Q: What is the starting design, and how does it sit on its target?

A: It is an antibody Fv against an addiction module antidote protein from Helicobacter. Structures and outcomes alike come from computation, not from experiment.

Target: MVTFSDLDISRYLNTEEKRLAYLNAMLEDGDEAQIKRALRDIAKAEGKTLKSPQKSLLQALKELGFVLEAKACKNA

Starting design: VH: QVQLKESGPGLVAPSQSLSITCTVSGFSLRNHRVHWVRQPPGKGLEWLGVISTLGSAYYNSALMSRLSINRDNSKSQVFLKLNSLQTDDTAIYYCAREIYVGGFVIAYWGQGTLVTVSA VL: DIQMTQSPASLSASVGETVTITCRASENIGPLLAWYQHKQGKSPQLLVYNMPNLAEGVPSRFSGSGSGTQFSLKINSLQPEDFGSYYCQHSGFNVYTFGGGTKLEIK

Backbone model:
């Protein structure tokens, strides 16, 4: 039986393009825990520590230098 | 039990369009991305694209000008369309679902449907 | 897109032998690589993901190794059911790339 092993993706998030692709994939398709994990991984990749990791998605995005853009979903 | 099943036209003429439907069961399509992969006869697997739960599609750059992927969650269906067919588009076409394991990895596959593009 | 170079393209071996298949990524992809088995007339089957994790139900004679740009799949003590084709795949976030494949044939 294969058990879960920790994935440390932060070392491979070494360009803005990779960090954005990861973030957007998790924002589109991840649950809340997966999104929080992605924000911590991106912060670690940038050498940052999120001040309030449990409080606000918007606050975490601003700390990491991202902005949200809204798009209408066809299948939502 | 997770199942995916492809339904396609079998035989299509060159220059026409291919449409394949992937029907899923045993899970809620609303919560999962779906991939498309093909294998031409005697060749390897080729990833075609993925559609997000929100309907955004991402494509193999070599095929993106001819491909579209769409979903209808209420019908538990995902659709592949490939335009301007050539004979080298002959392949077995698969739809597939991923699992989350710290990233998304393709794990569940349909049985595949053969599409032949014949002049 | 990331390029995945897989070698050898074909390999002949006997039951009981140990074989190694390699895959090279065009850039550092960390552990984000999967291995698939694909037998004629069947659907592909996940063997290894996010190096070196074995998928559920996969025999322990299969093992993956590597990270970064260089990856291997090792099959110890080949069984008759192990003959077929093997593919590595970079499991990116929105773009995925298969290697060219390795056909493993009985000698």

Numbering is sequential along each chain, and binder residues are marked HC (heavy chain) or LC (light chain). HC R33 and CDR-H2 gather around the target's acidic E28 and D29, while CDR-H3 rests on target M26. The LC covers a largely nonpolar patch including target L7, I9, Y12 and Y22. Each variant is compared with the template, the best design so far.

Q: What happens with Y to F at HC position 100 and F to L at LC position 93?

A: HC Y100 packs against target M26 and Q34, and LC F93 against target I9, L13, A21 and Y22. Predicted binding is weaker. No reliable pose emerges. Leucine may underfill the nonpolar patch, or the tyrosine hydroxyl may matter.

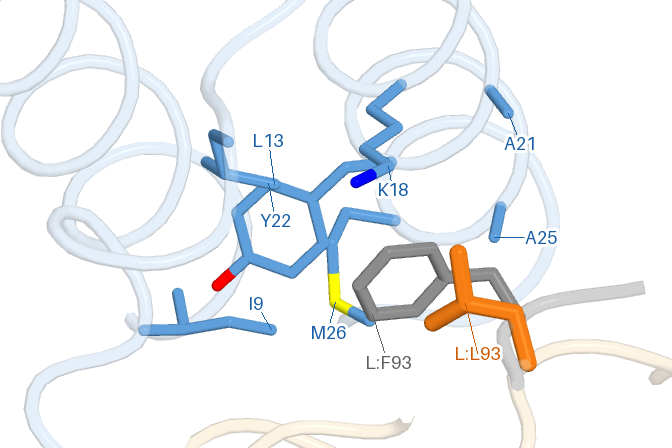
LC F to L at position 93 near target I9, A21 and Y22, with the old side chain gray, the new one orange and target residues blue. Here and below, any dashes link polar atoms that lie close in one sampled model; the text counts only contacts that most of the models share.

Q: And S to G at HC position 56?

A: The serine hydrogen-bonds to target E28. Predicted binding stays about the same, so the template stands. Glycine only grazes target E28 and K74. The bond seems dispensable, perhaps because other CDR-H2 residues also hold that glutamate.

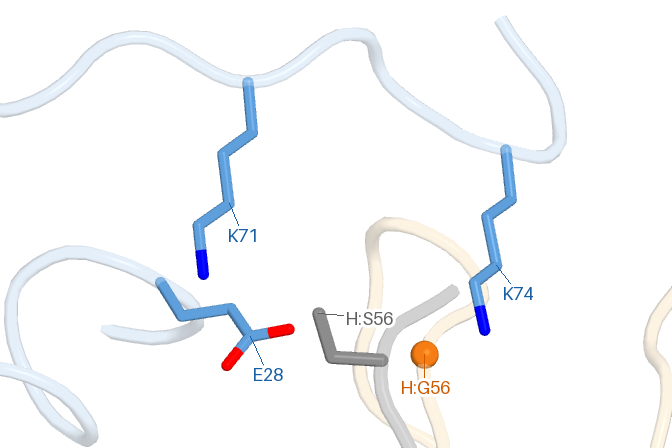
HC S to G at position 56, with target E28 and K74.

Q: What about R to H at HC position 33 with Y to H at HC position 100?

A: The arginine forms a salt bridge with target D29, and the tyrosine lies against target M26 and Q34. This variant has weaker predicted binding. Its placement is uncertain. Histidine is mostly uncharged and offers less nonpolar surface than tyrosine, so either site could suffer.

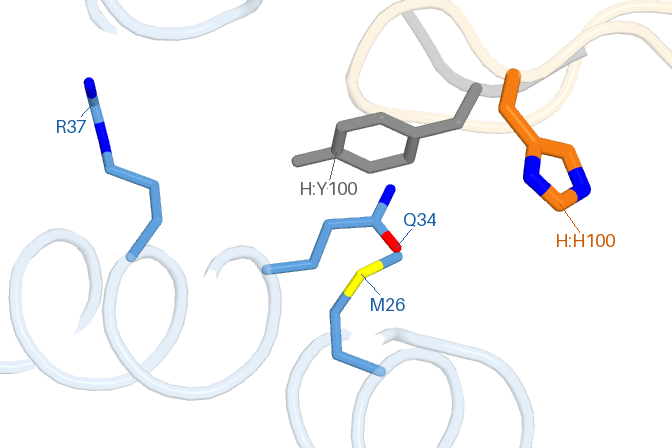
HC Y to H at position 100, with target M26, Q34 and R37.

Q: How does R to S at HC position 33 fare with S to T at HC position 52?

A: HC R33 pairs with target D29, and HC S52 sits against target E28. Predicted binding is much weaker. The complex cannot be modelled with confidence. Serine lacks arginine's charge and reach, a likely cost, though threonine's extra methyl could also crowd the site.

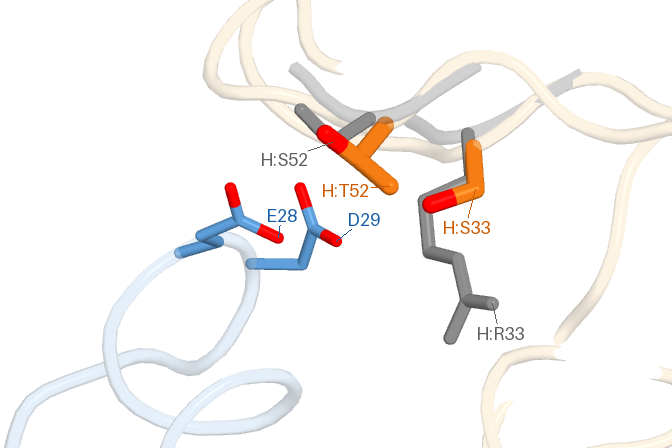
HC R to S at position 33 and S to T at position 52, overlaid on the template's pose, with target E28 and D29.

Q: What comes of F to H at HC position 104 and F to Y at LC position 93?

A: HC F104 contacts target M26 and D29, while LC F93 occupies the patch around target I9 and Y22. The pair weakens predicted binding. No dependable pose results. Both replacements put polar atoms against largely nonpolar surface, which may be the trouble.

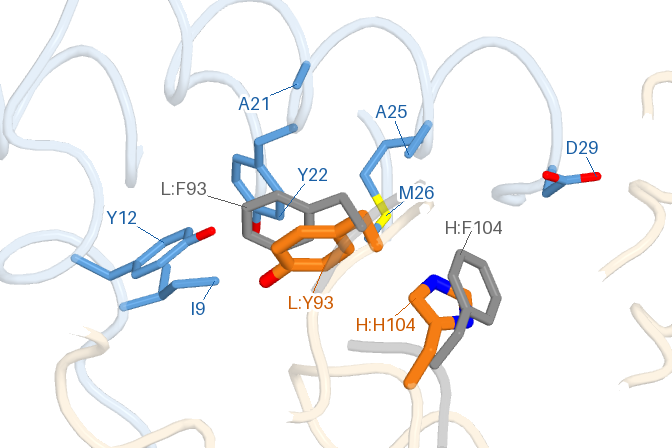
LC F to Y at position 93 and HC F to H at position 104, with target I9, Y22, M26 and D29.

Q: And M to I at LC position 51 with G to P at LC position 92?

A: Neither original residue touches the target consistently. Predicted binding is stronger, and this variant becomes the template. LC I51 makes no steady contact, and LC P92 just brushes target Y12. LC L32 and LC F93 now pack on that tyrosine, and HC Y100 reaches target F4. LC P31 loses target Y12, LC F93 loses target A21, and HC Y58 drops its hydrogen bond to target E28. Proline may stiffen CDR-L3 usefully, but the isoleucine could contribute too.

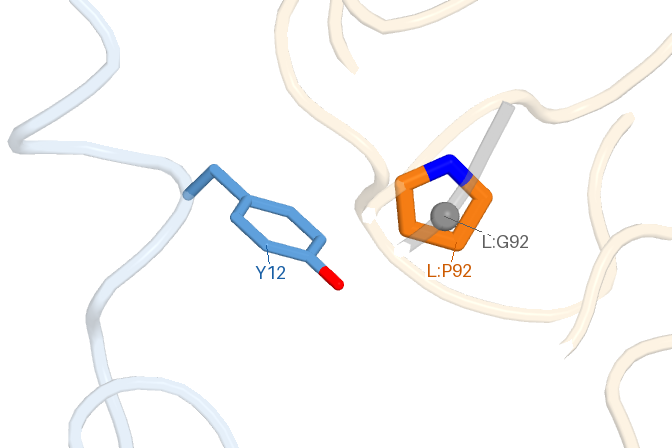
LC G to P at position 92, beside target Y12.

Q: What about L to D at LC position 32 and Y to D at LC position 49?

A: The leucine packs against target I9 and Y12, and the tyrosine skims target V2 and T3. Binding is predicted to be far weaker. There is no trustworthy pose. Burying a carboxylate against nonpolar residues is probably costly, especially where the leucine sits.

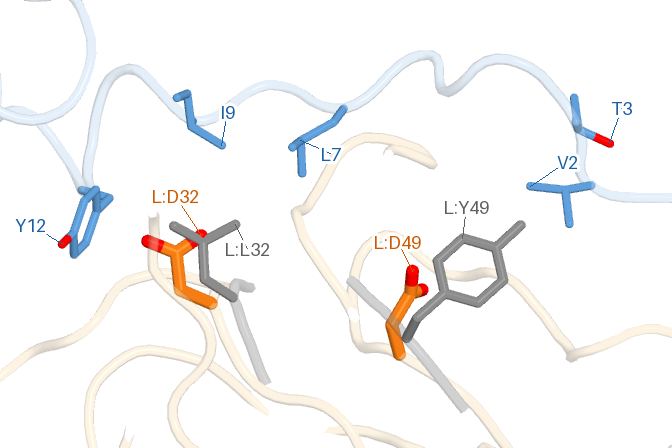
LC L to D at position 32 and Y to D at position 49, overlaid on the template's pose, with target V2, T3, I9 and Y12.

Q: What does T to Q at HC position 53 do?

A: The threonine hydrogen-bonds to the backbone of target E28 and engages target D29 through both side chain and backbone. This replacement alone makes predicted binding much weaker. No confident placement remains. Glutamine can hydrogen-bond too, but is probably too long for this close arrangement.

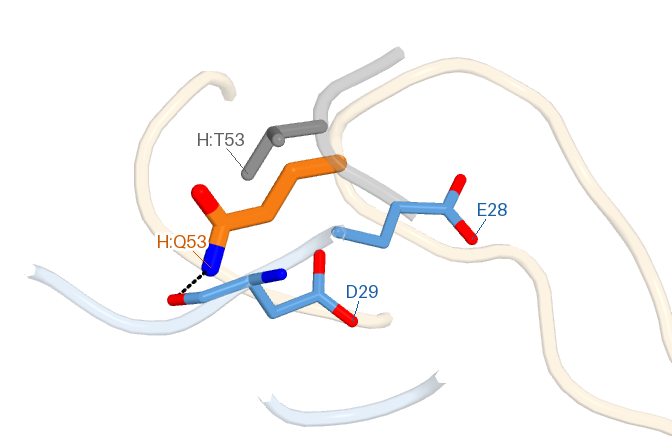
HC T to Q at position 53, with target E28 and D29.

Q: How about G to S at HC position 55 with N to V at LC position 50?

A: HC G55 lightly touches target N75, and LC N50 packs on target L7. The result is far weaker predicted binding. Serine grazes target K74 and N75, and valine keeps the asparagine's contact, but HC R71 stops packing on target N75 and LC P31 on target L7. These shifts hardly explain so large a drop; either replacement might strain its loop.

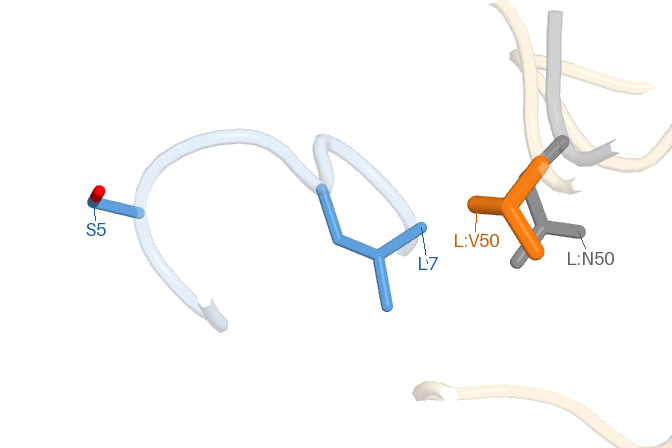
LC N to V at position 50, with target S5 and L7.

Q: And E to R at LC position 27 with G to T at LC position 30?

A: The glutamate forms a salt bridge with target K18, and the glycine barely meets target Y12. Predicted binding weakens. Arginine finds no steady partner, while threonine brushes target R11 and Y12. LC H90 gains a hydrogen bond to target Y12, but LC F93 trades target M26 for A21. Putting a positive charge near the lysine is a plausible cause, though it is not isolated.

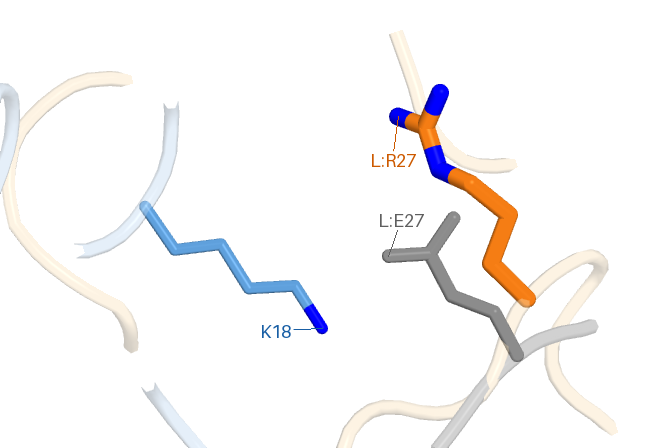
LC E to R at position 27, with target K18.

Q: What follows from L to S at HC position 54 and P to G at LC position 92?

A: HC L54 packs against target E28 and C73, and LC P92 grazes target Y12. Predicted binding comes out weaker. Serine hydrogen-bonds to target E28 and makes a backbone bond with target K74, but loses target C73. Glycine still grazes the tyrosine. The new bonds apparently cannot offset lost leucine packing, a looser CDR-L3, or both.

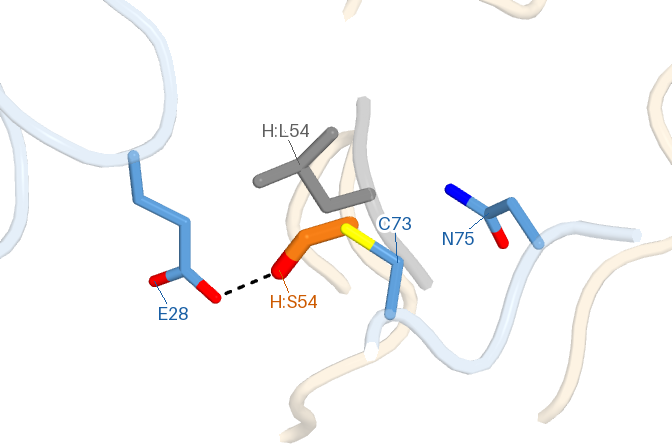
HC L to S at position 54, with target E28, C73 and N75.

Q: What about L to E at LC position 32 with F to L at LC position 93?

A: Both residues pack on target I9 and Y12, and the phenylalanine also covers target Y22, A25 and M26. Predicted binding is much weaker. The variant has no reliable pose. Adding charge while removing a ring probably spoils this nonpolar cluster, consistent with the earlier variants at both positions.

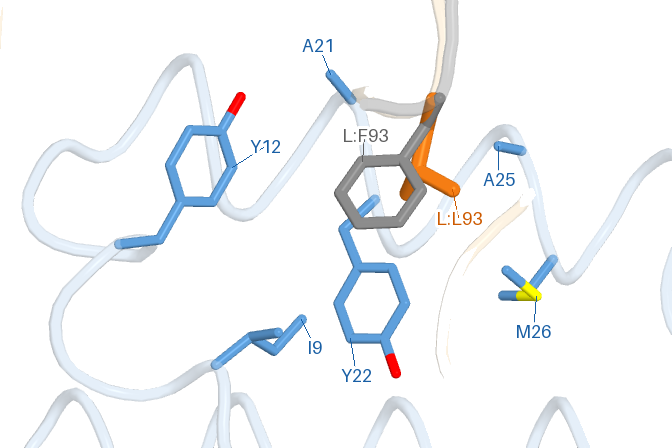
LC F to L at position 93, overlaid on the template's pose, with target I9, Y12, Y22 and M26.

Q: And G to S at LC position 30?

A: The glycine makes only glancing contact with target Y12. Predicted binding strengthens, making this the new template. Serine touches the tyrosine just as lightly, while LC N28 loses a backbone hydrogen bond to target K18 and LC F93 loses target A25 and M26. The contacts do not explain the gain. Serine may steady CDR-L1; the threonine tried here came with a charge reversal that could have hidden any benefit.

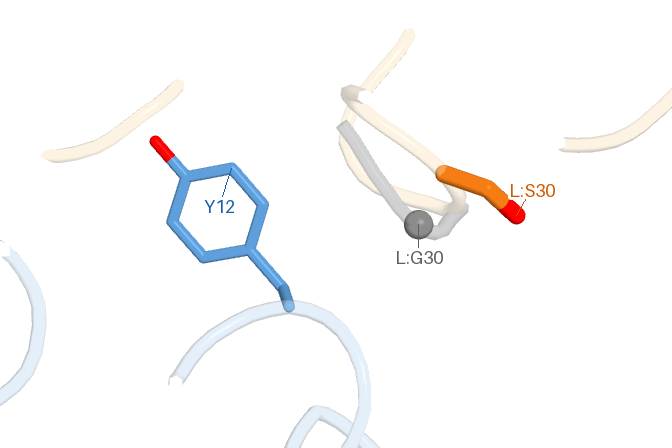
LC G to S at position 30, beside target Y12.

Q: What does N to S at HC position 31 change?

A: The asparagine has no lasting target contact. Predicted binding is essentially unchanged, and the replacement is not kept. Serine makes no steady contact either, although HC Y58 regains target E28 and LC F93 regains target A25. The position seems peripheral.

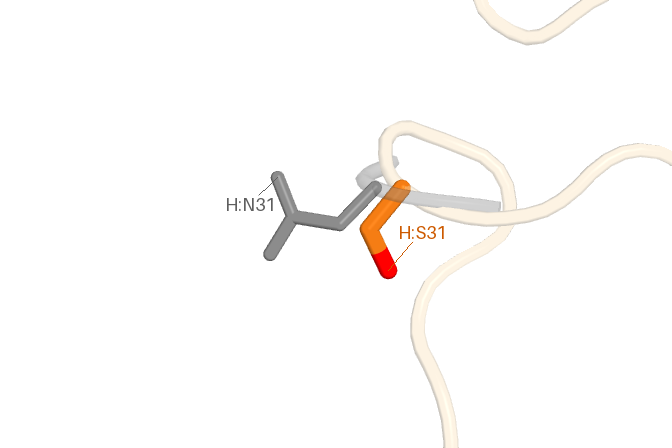
HC N to S at position 31, with no target residue close enough to draw.

Q: How does N to F at LC position 50 fare?

A: The asparagine rests against target L7. With phenylalanine, predicted binding is weaker. The ring packs on the same leucine and LC F93 picks up target A21, but HC R33 loses its salt bridge to target D29. Given the valine variant too, this position may need asparagine's polarity or shape despite its nonpolar neighbor.

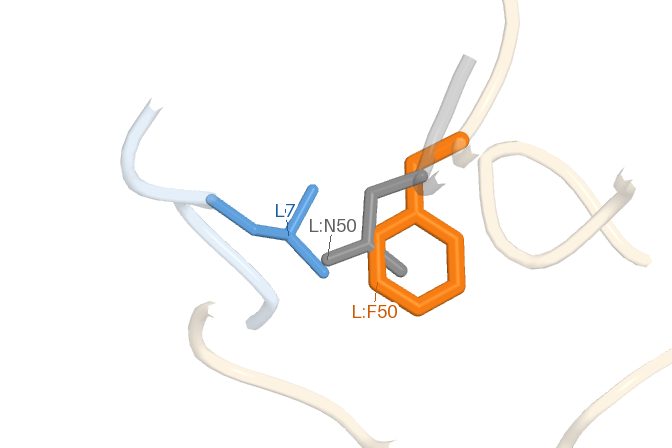
LC N to F at position 50, with target L7.

Q: And G to D at HC position 103 with A to V at HC position 107?

A: The glycine skims target L7 and M26, and the alanine has no steady contact. Predicted binding holds about level, so neither replacement is adopted. Both new residues behave like the old ones. Elsewhere, HC Y58 bonds to target E28, LC F93 adds target A21 and A25, and LC E27 loses its salt bridge to target K18. The changes may be harmless or may cancel.

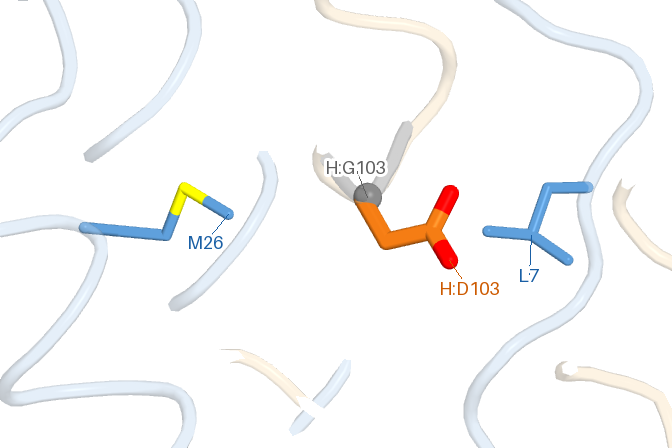
HC G to D at position 103, with target L7 and M26.

Q: What about E to D at HC position 98 with A to V at HC position 107?

A: Neither CDR-H3 residue steadily contacts the target. This variant shows stronger predicted binding and becomes the template. The new residues make no steady contact either. However, HC Y58 hydrogen-bonds to target E28, the LC N28 backbone bonds to target K18, and LC F93 packs on target A21, while HC T53 loses some packing on target D29. The effect is probably indirect, through loop shape. Valine brought no gain in its previous pairing, which hints at the aspartate without isolating it.

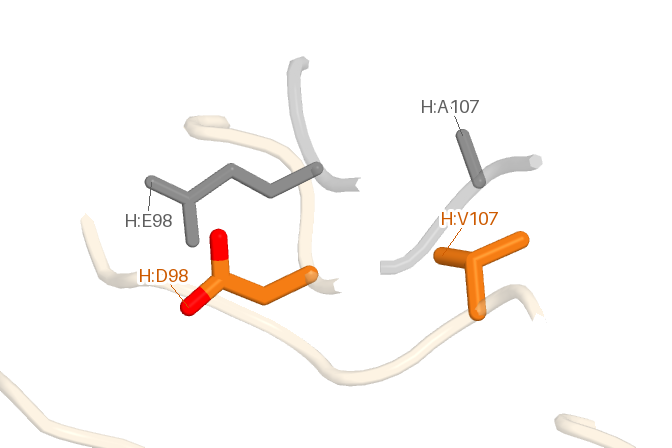
HC E to D at position 98 and A to V at position 107, with no target residue close enough to draw.

Q: What happens with R to K at HC position 33 and N to Y at LC position 94?

A: The arginine makes its salt bridge to target D29, and the asparagine grazes target A21. Predicted binding is weaker. Lysine still packs on target D29 but forms no salt bridge. Tyrosine packs on target A25 and hydrogen-bonds to target E28 and D29, while LC E27 loses target K18 and LC L32 loses target I9. Positive charge alone may not substitute for arginine's geometry, or the tyrosine may shift the fit.

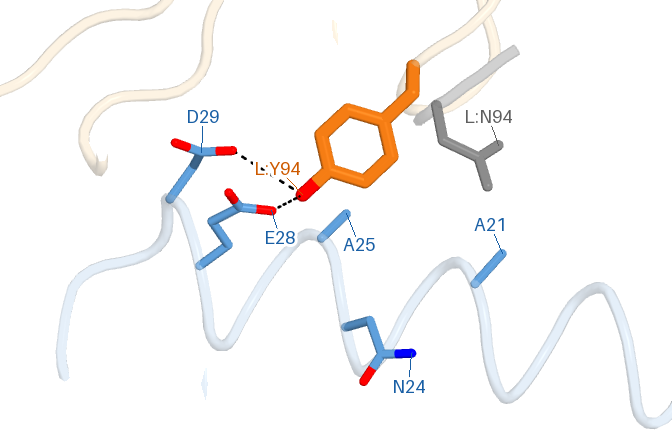
LC N to Y at position 94, with target A25, E28 and D29.

Q: Which design is best overall?

A: It is the template carrying LC S30, I51 and P92 with HC D98 and V107. Its predicted binding is far stronger than the starting design's, and the modelled interface is moderately confident.

Final design: VH: QVQLKESGPGLVAPSQSLSITCTVSGFSLRNHRVHWVRQPPGKGLEWLGVISTLGSAYYNSALMSRLSINRDNSKSQVFLKLNSLQTDDTAIYYCARDIYVGGFVIVYWGQGTLVTVSA VL: DIQMTQSPASLSASVGETVTITCRASENISPLLAWYQHKQGKSPQLLVYNIPNLAEGVPSRFSGSGSGTQFSLKINSLQPEDFGSYYCQHSPFNVYTFGGGTKLEIK

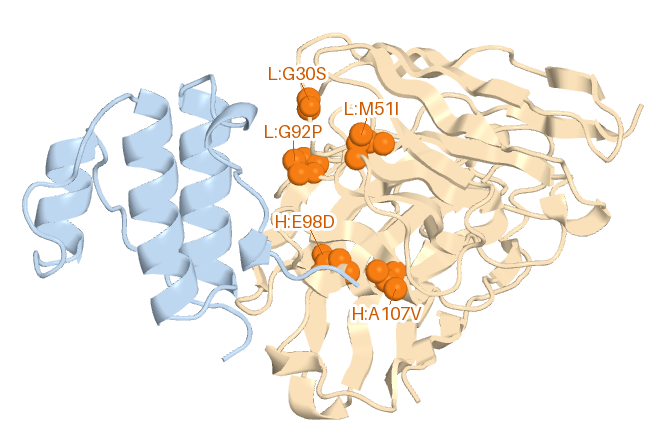
The whole final complex, with the target pale blue, the binder pale orange and side chains that differ from the start as orange spheres.

Q: What does this target want from a binder?

A: At target E28 and D29, the predictions favor a short hydrogen-bonding residue at HC position 53, namely threonine, and arginine at HC position 33. HC L54 adds packing toward target C73, whereas the hydroxyl of HC S56 appears optional. Around target I9, Y12, Y22 and M26, they favor leucine at LC position 32 and aromatic rings at LC F93, HC Y100 and HC F104. Asparagine suits LC position 50, and LC E27 complements target K18. Much of this rests on paired replacements, so individual roles are inferred.

The predicted gains come from modest replacements that touch the target little or not at all, and that may shape the loops holding those contacts. The predictions argue against charge or added polarity on the nonpolar patch, a long side chain at HC position 53, a bulky ring at LC position 50, and giving up established packing or the arginine salt bridge for extra hydrogen bonds.